The target is the flagellar protein FliL from Celerinatantimonas, or possibly one domain of it.

Target sequence: MKWFKWMFLFGVLATTSIPASFAADDQQAQDSYAYYSLEPDIVTNYITAGKSLGYIRASIELRVYHESKLKEVEHNAPLLRDAIIEILGSMDSQQIKSLSGREKLKTQCLNAVNNLLFQETGDKDVVADLIFTKYLYQ

Starting binder sequence: SPVTPEQLVSMARFFAPQAPEEVQQEVEREVNRAGDIEEGVERVREVWHRRKDSGLSPERIEYLYEALLRIVRKFQ

All structures and binding outcomes described here are computational predictions rather than measurements.

The first round changes phenylalanine 75 to tyrosine in the binder's fourth helix and is predicted to impair binding. Phe75 rests against target Asn45 and Leu53. The added hydroxyl may be hard to accommodate in this design, but the variant has no reliable pose to show why. The starting design remains the incumbent, the best so far.

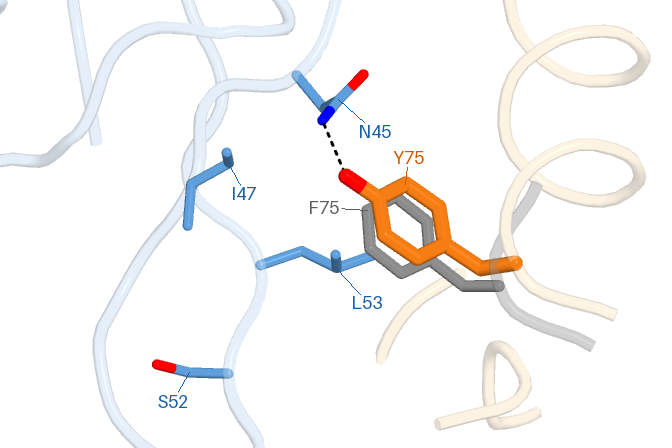
Phenylalanine 75 to tyrosine near target Asn45 and Leu53, with the old side chain gray, the new one orange and target residues blue. These views use one predicted model apiece and draw its polar contacts as dashes; the description keeps to bonds found in a majority of the models.

Replacing alanine 67 with phenylalanine, in the same helix, is predicted to destabilize the complex greatly. Ala67 only grazes target Val43, and the variant cannot be placed with confidence. The gap probably has too little room for a ring.

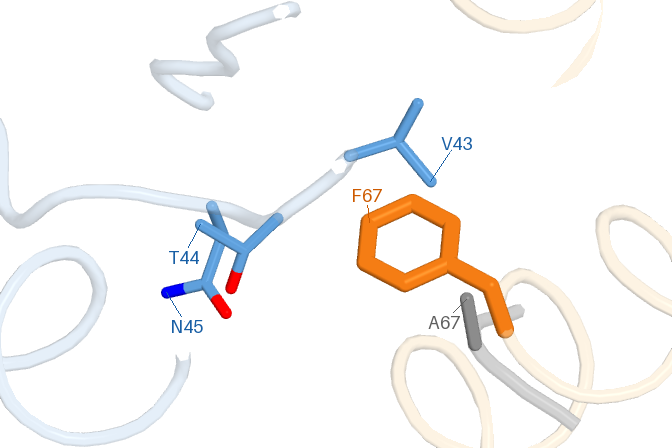
Alanine 67 to phenylalanine near target Val43, Thr44 and Asn45.

Round three changes phenylalanine 14 to isoleucine in the first helix, and predicted affinity is much lower. Phe14 lies across target strand residues Tyr55, Ile56, Arg57, Leu136, Tyr137 and Gln138, while its backbone hydrogen-bonds to Arg57. Isoleucine gives no dependable pose, suggesting that a shorter, branched hydrophobe cannot stand in for the flat ring.

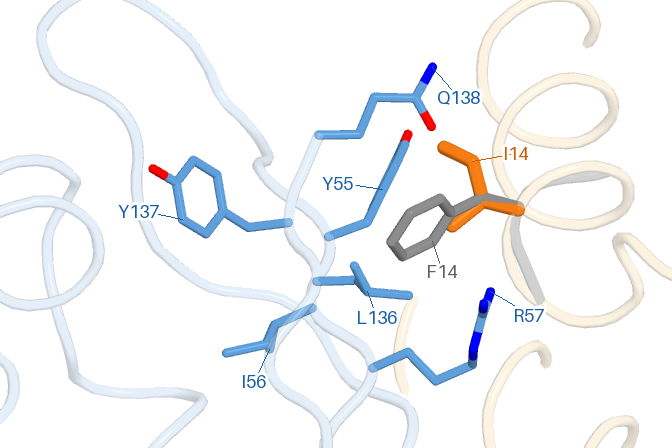
Phenylalanine 14 to isoleucine, overlaid on the earlier pose, with target Tyr55, Arg57 and Tyr137.

Arginine 70 to glutamine, in the fourth helix, is expected to hurt binding. Arg70 merely brushes target Ile85, so its contacts hardly explain why the neutral variant's placement becomes uncertain.

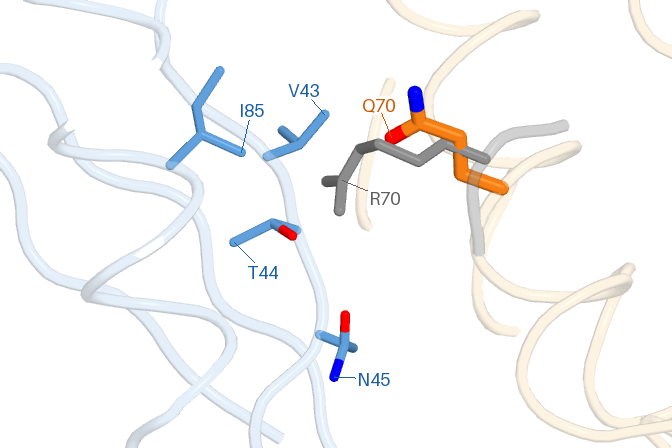
Arginine 70 to glutamine near target Asn45 and Ile85.

With arginine 70 to tyrosine, the binder is also predicted to bind worse. An aromatic ring might suit target Ile85, yet no convincing complex emerges. Both replacements remove a positive charge and a long, flexible chain, either of which may matter.

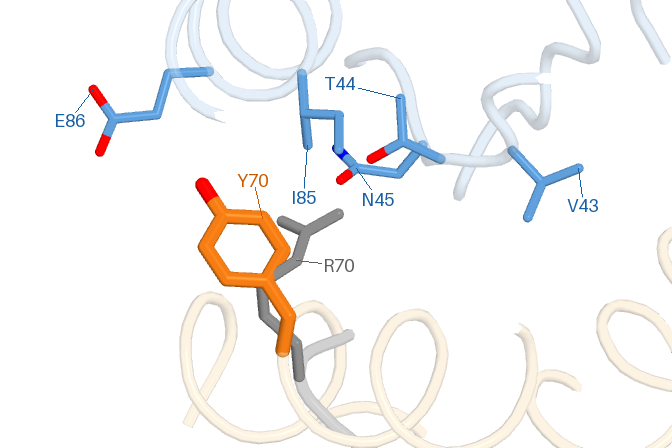
Arginine 70 to tyrosine near target Ile85 and Glu86.

Round six changes glutamate 42 to arginine in the third helix and is predicted to improve binding. Neither side chain makes lasting contact with the target. Elsewhere, binder Ile71 loses touch with target Leu53, and binder Lys74 loses its hydrogen bond to target Asn45. These changes do not explain the gain, which may be an indirect effect of reversing the charge. The variant becomes the incumbent.

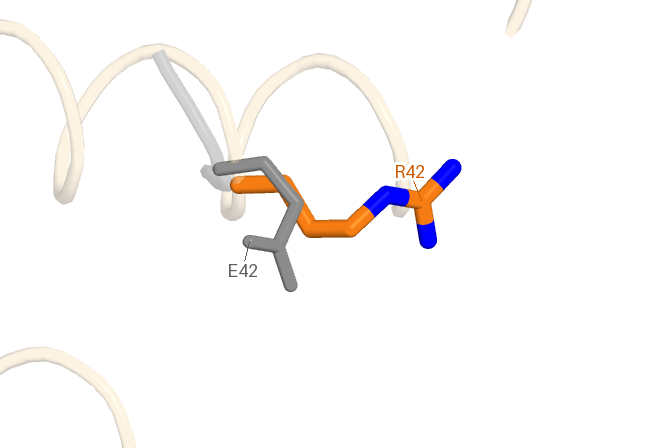
Glutamate 42 to arginine, with no target residue near enough to draw.

On this Arg42 background, phenylalanine 75 to tyrosine is predicted to impair binding severely. The tyrosine stays against target Leu53 and trades packing on Asn45 for a hydrogen bond to it. Binder Gln7 gains contact with target Leu53, and binder Arg60 with Pro40 and the Asp41 backbone, but binder Lys74 loses its hydrogen bond to the backbone of target Gly89. Added contacts evidently need not mean a better prediction, and Phe75 stays.

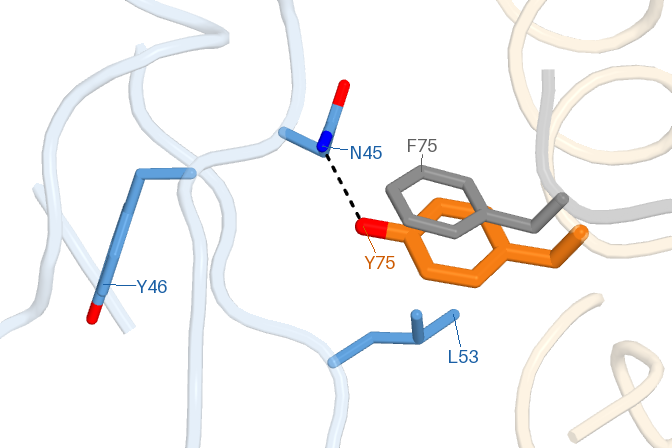
Phenylalanine 75 to tyrosine near target Asn45, Tyr46 and Leu53.

Round eight, isoleucine 71 to alanine in the fourth helix, is expected to hurt considerably. Ile71 sits against target Thr44 and Asn45, whereas the variant has no settled position. A lone methyl group probably leaves that space underfilled.

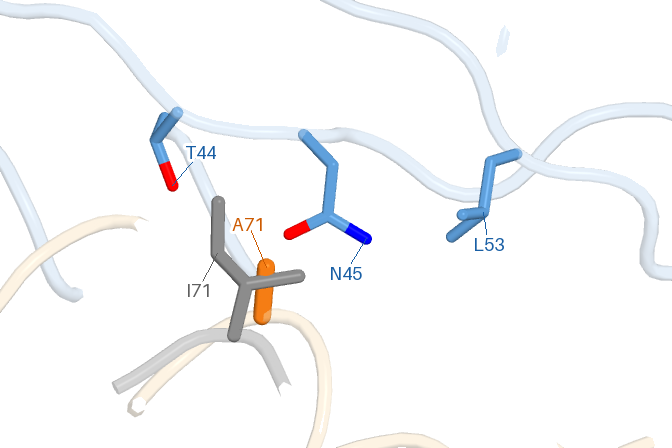
Isoleucine 71 to alanine near target Thr44, Asn45 and Leu53.

Isoleucine 71 to phenylalanine is likewise predicted to bind far worse, again without a trustworthy pose. Since both smaller and larger hydrophobes fare poorly, the surface at target Thr44 and Asn45 appears selective for size and shape.

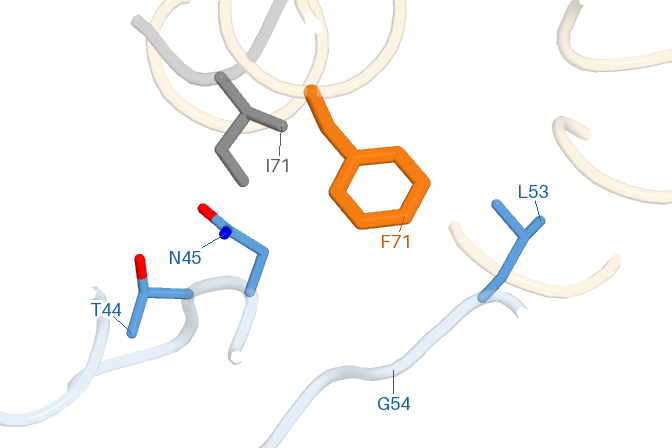
Isoleucine 71 to phenylalanine near target Thr44, Asn45 and Leu53.

Round ten combines tyrosine 63 to phenylalanine with isoleucine 71 to glutamine, both in the fourth helix, and is predicted to destabilize the complex strongly. Tyr63 lies against target Pro40 and Val43 and hydrogen-bonds to Arg81 and the backbones of Asp41 and Val43. Phenylalanine lacks its hydroxyl, while glutamine puts a polar amide where Ile71 packed. Either could account for the loss of a credible pose.

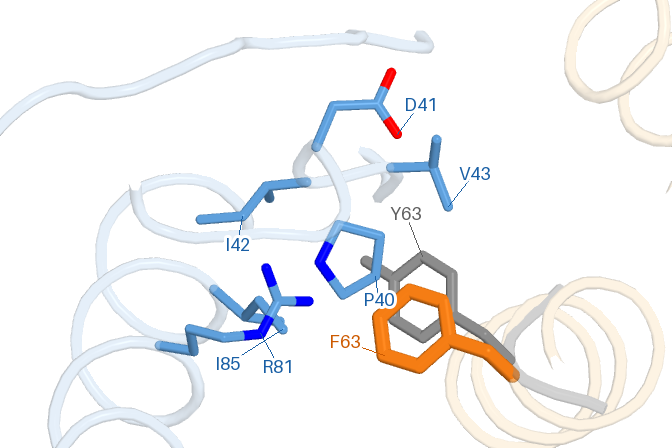
Tyrosine 63 to phenylalanine, overlaid on the earlier pose, with target Asp41, Val43 and Arg81.

For valine 3 to arginine, in the binder's opening loop, predicted affinity is far lower. Val3 only skims target Leu53, and the variant's placement is unresolved. A long, positive side chain may be unwelcome beside that leucine and nearby target Lys51.

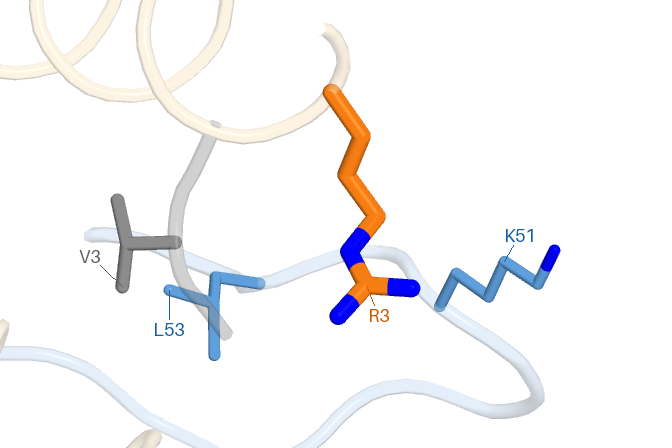
Valine 3 to arginine, overlaid on the earlier pose, with target Lys51 and Leu53.

Changing phenylalanine 15 to arginine in the first helix is predicted to impair binding sharply. Phe15 covers target Val43 and Thr44, and arginine yields no reliable complex. Burying a charge against these residues is probably costly.

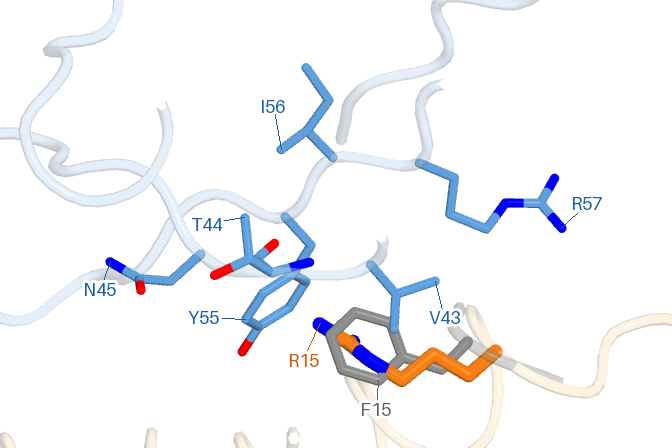
Phenylalanine 15 to arginine, overlaid on the earlier pose, with target Val43, Thr44 and Tyr55.

Phenylalanine 15 to histidine is also expected to hurt greatly, leaving the pose in doubt. Histidine keeps a ring, but a smaller and more polar one. Together, the two results suggest that target Val43 and Thr44 favor a sizeable nonpolar partner.

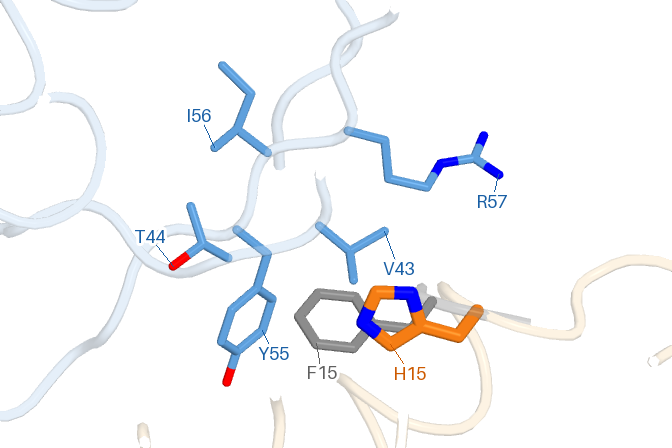
Phenylalanine 15 to histidine, overlaid on the earlier pose, with target Val43, Thr44 and Tyr55.

Round fourteen changes lysine 74 to leucine in the fourth helix, and the variant is predicted to bind much worse. In the incumbent, Lys74 hydrogen-bonds to the backbone of target Gly89. Leucine's side chain can donate no such bond and carries no charge, which may explain why no clear pose remains.

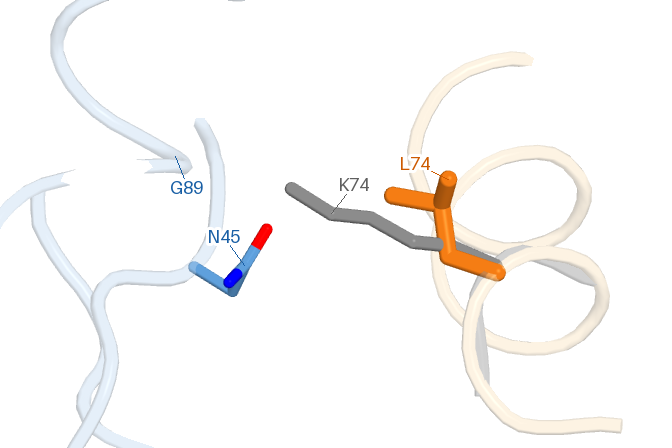
Lysine 74 to leucine, overlaid on the earlier pose, with target Asn45 and Gly89.

Arginine 60 to valine, also in the fourth helix, is predicted to stabilize the complex. A salt bridge to target Asp41 gives way to nonpolar packing against Pro40. Across the interface, binder Ser1 meets target Lys51, and binder Val3 and Gln7 settle against Leu53, although the Gln7 backbone loses its hydrogen bond to target Tyr55. An exposed salt bridge often contributes little, and the compact valine may let the binder seat better. This design, carrying Arg42 and Val60, becomes the incumbent.

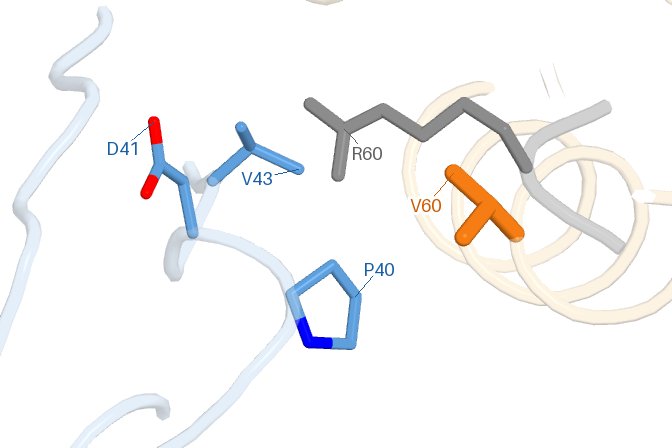
Arginine 60 to valine near target Pro40, Asp41 and Val43.

Round sixteen pairs aspartate 36 to serine, in a binder loop, with phenylalanine 75 to tyrosine, and predicted affinity is much higher. Position 36 has no persistent target contact before or after, and Tyr75 rests on target Asn45 and Leu53 just as Phe75 did. The contacts therefore leave the gain unexplained. Removing the negative charge may help, or tyrosine may suit the Val60 background better than the earlier ones, but neither replacement can be credited alone. Both are carried forward.

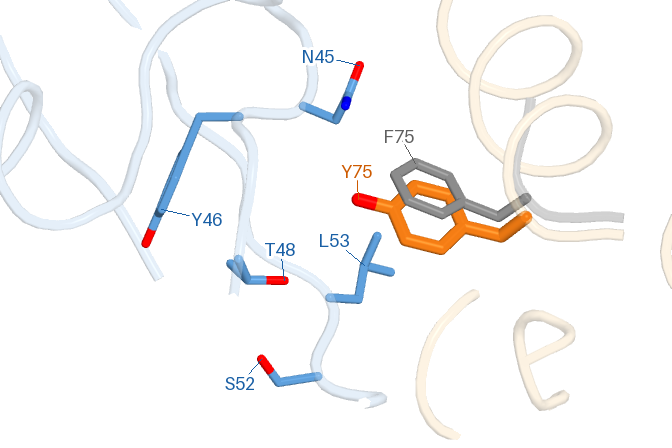
Phenylalanine 75 to tyrosine near target Asn45, Ser52 and Leu53.

Phenylalanine 14 to tryptophan is predicted to destabilize the complex severely. The larger ring system finds no secure pose on the target patch around Tyr55, Arg57 and Tyr137. Taken with the isoleucine result, this suggests a site closely matched to a single flat ring.

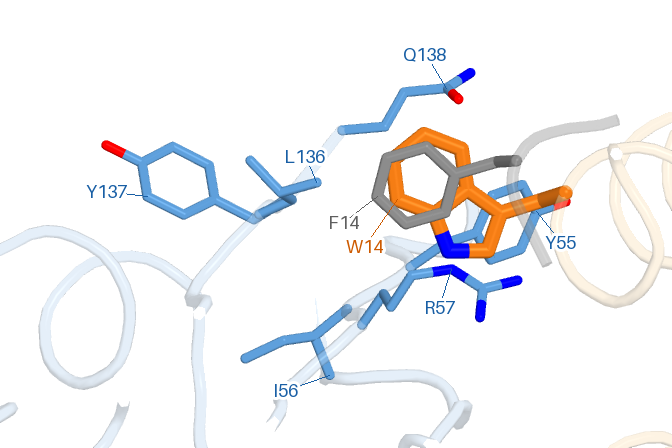
Phenylalanine 14 to tryptophan near target Tyr55, Arg57 and Tyr137.

Glutamine 24 to methionine, in the second helix, is expected to help binding. Neither residue engages the target consistently, but binder Phe15 gains packing against target Thr44, and binder Tyr63 gains a hydrogen bond to the backbone of target Asp41. The more hydrophobic methionine may steady the binder's own helices and so position these residues. The replacement is kept.

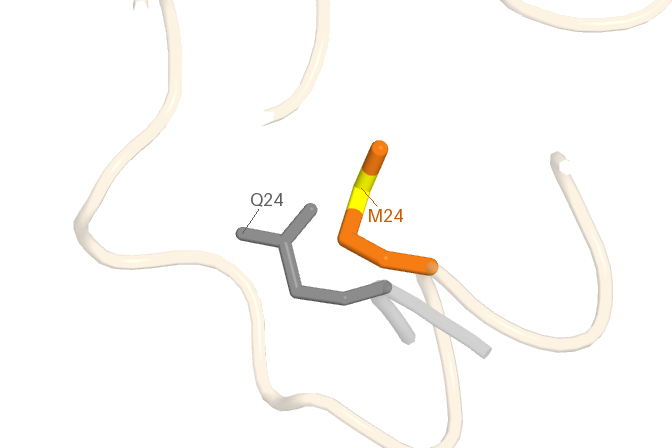
Glutamine 24 to methionine, with no target residue near enough to draw.

The best design overall thus carries Met24, Ser36, Arg42, Val60 and Tyr75. It is predicted to bind far better than the starting design, with a confidently modelled interface.

Final binder sequence: SPVTPEQLVSMARFFAPQAPEEVMQEVEREVNRAGSIEEGVRRVREVWHRRKDSGLSPEVIEYLYEALLRIVRKYQ

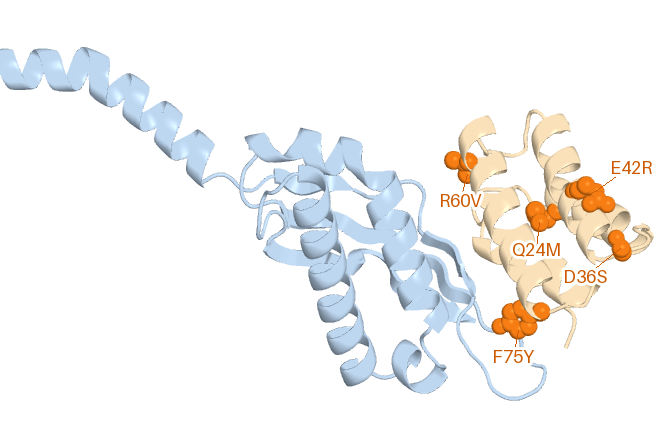
The final complex, with the target pale blue, the binder pale orange and side chains that differ from the start as orange spheres.

The predictions favor a binder whose first and fourth helices cover the target's strands with closely fitted side chains. In the first helix, Phe14 spans target Tyr55 to Arg57 and Leu136 to Gln138, and Phe15 covers Val43, Thr44 and Tyr55. In the fourth, Ile71 supplies a medium-sized hydrophobe for target Thr44 and Asn45, while Leu64 meets Val43. Binder Val3, Gln7 and Met11 gather around target Leu53.

Polar groups are favored where they have partners. Binder Tyr63 hydrogen-bonds to target Arg81 and the Asp41 and Val43 backbones, though its hydroxyl is never tested alone. Binder Lys74 and Tyr75 both hydrogen-bond to target Asn45 in the final model, but the tyrosine is favored only in a design that also has Ser36 and Val60. Valine is preferred to arginine at binder position 60, and the favored Met24 and Arg42 show that residues without direct target contact also matter.

The predictions disfavor resizing binder Phe14 or Ile71, putting polar or charged side chains at position 15, adding a bulky ring at 67 or arginine at 3, and exchanging Arg70 or Lys74 for the uncharged residues tried.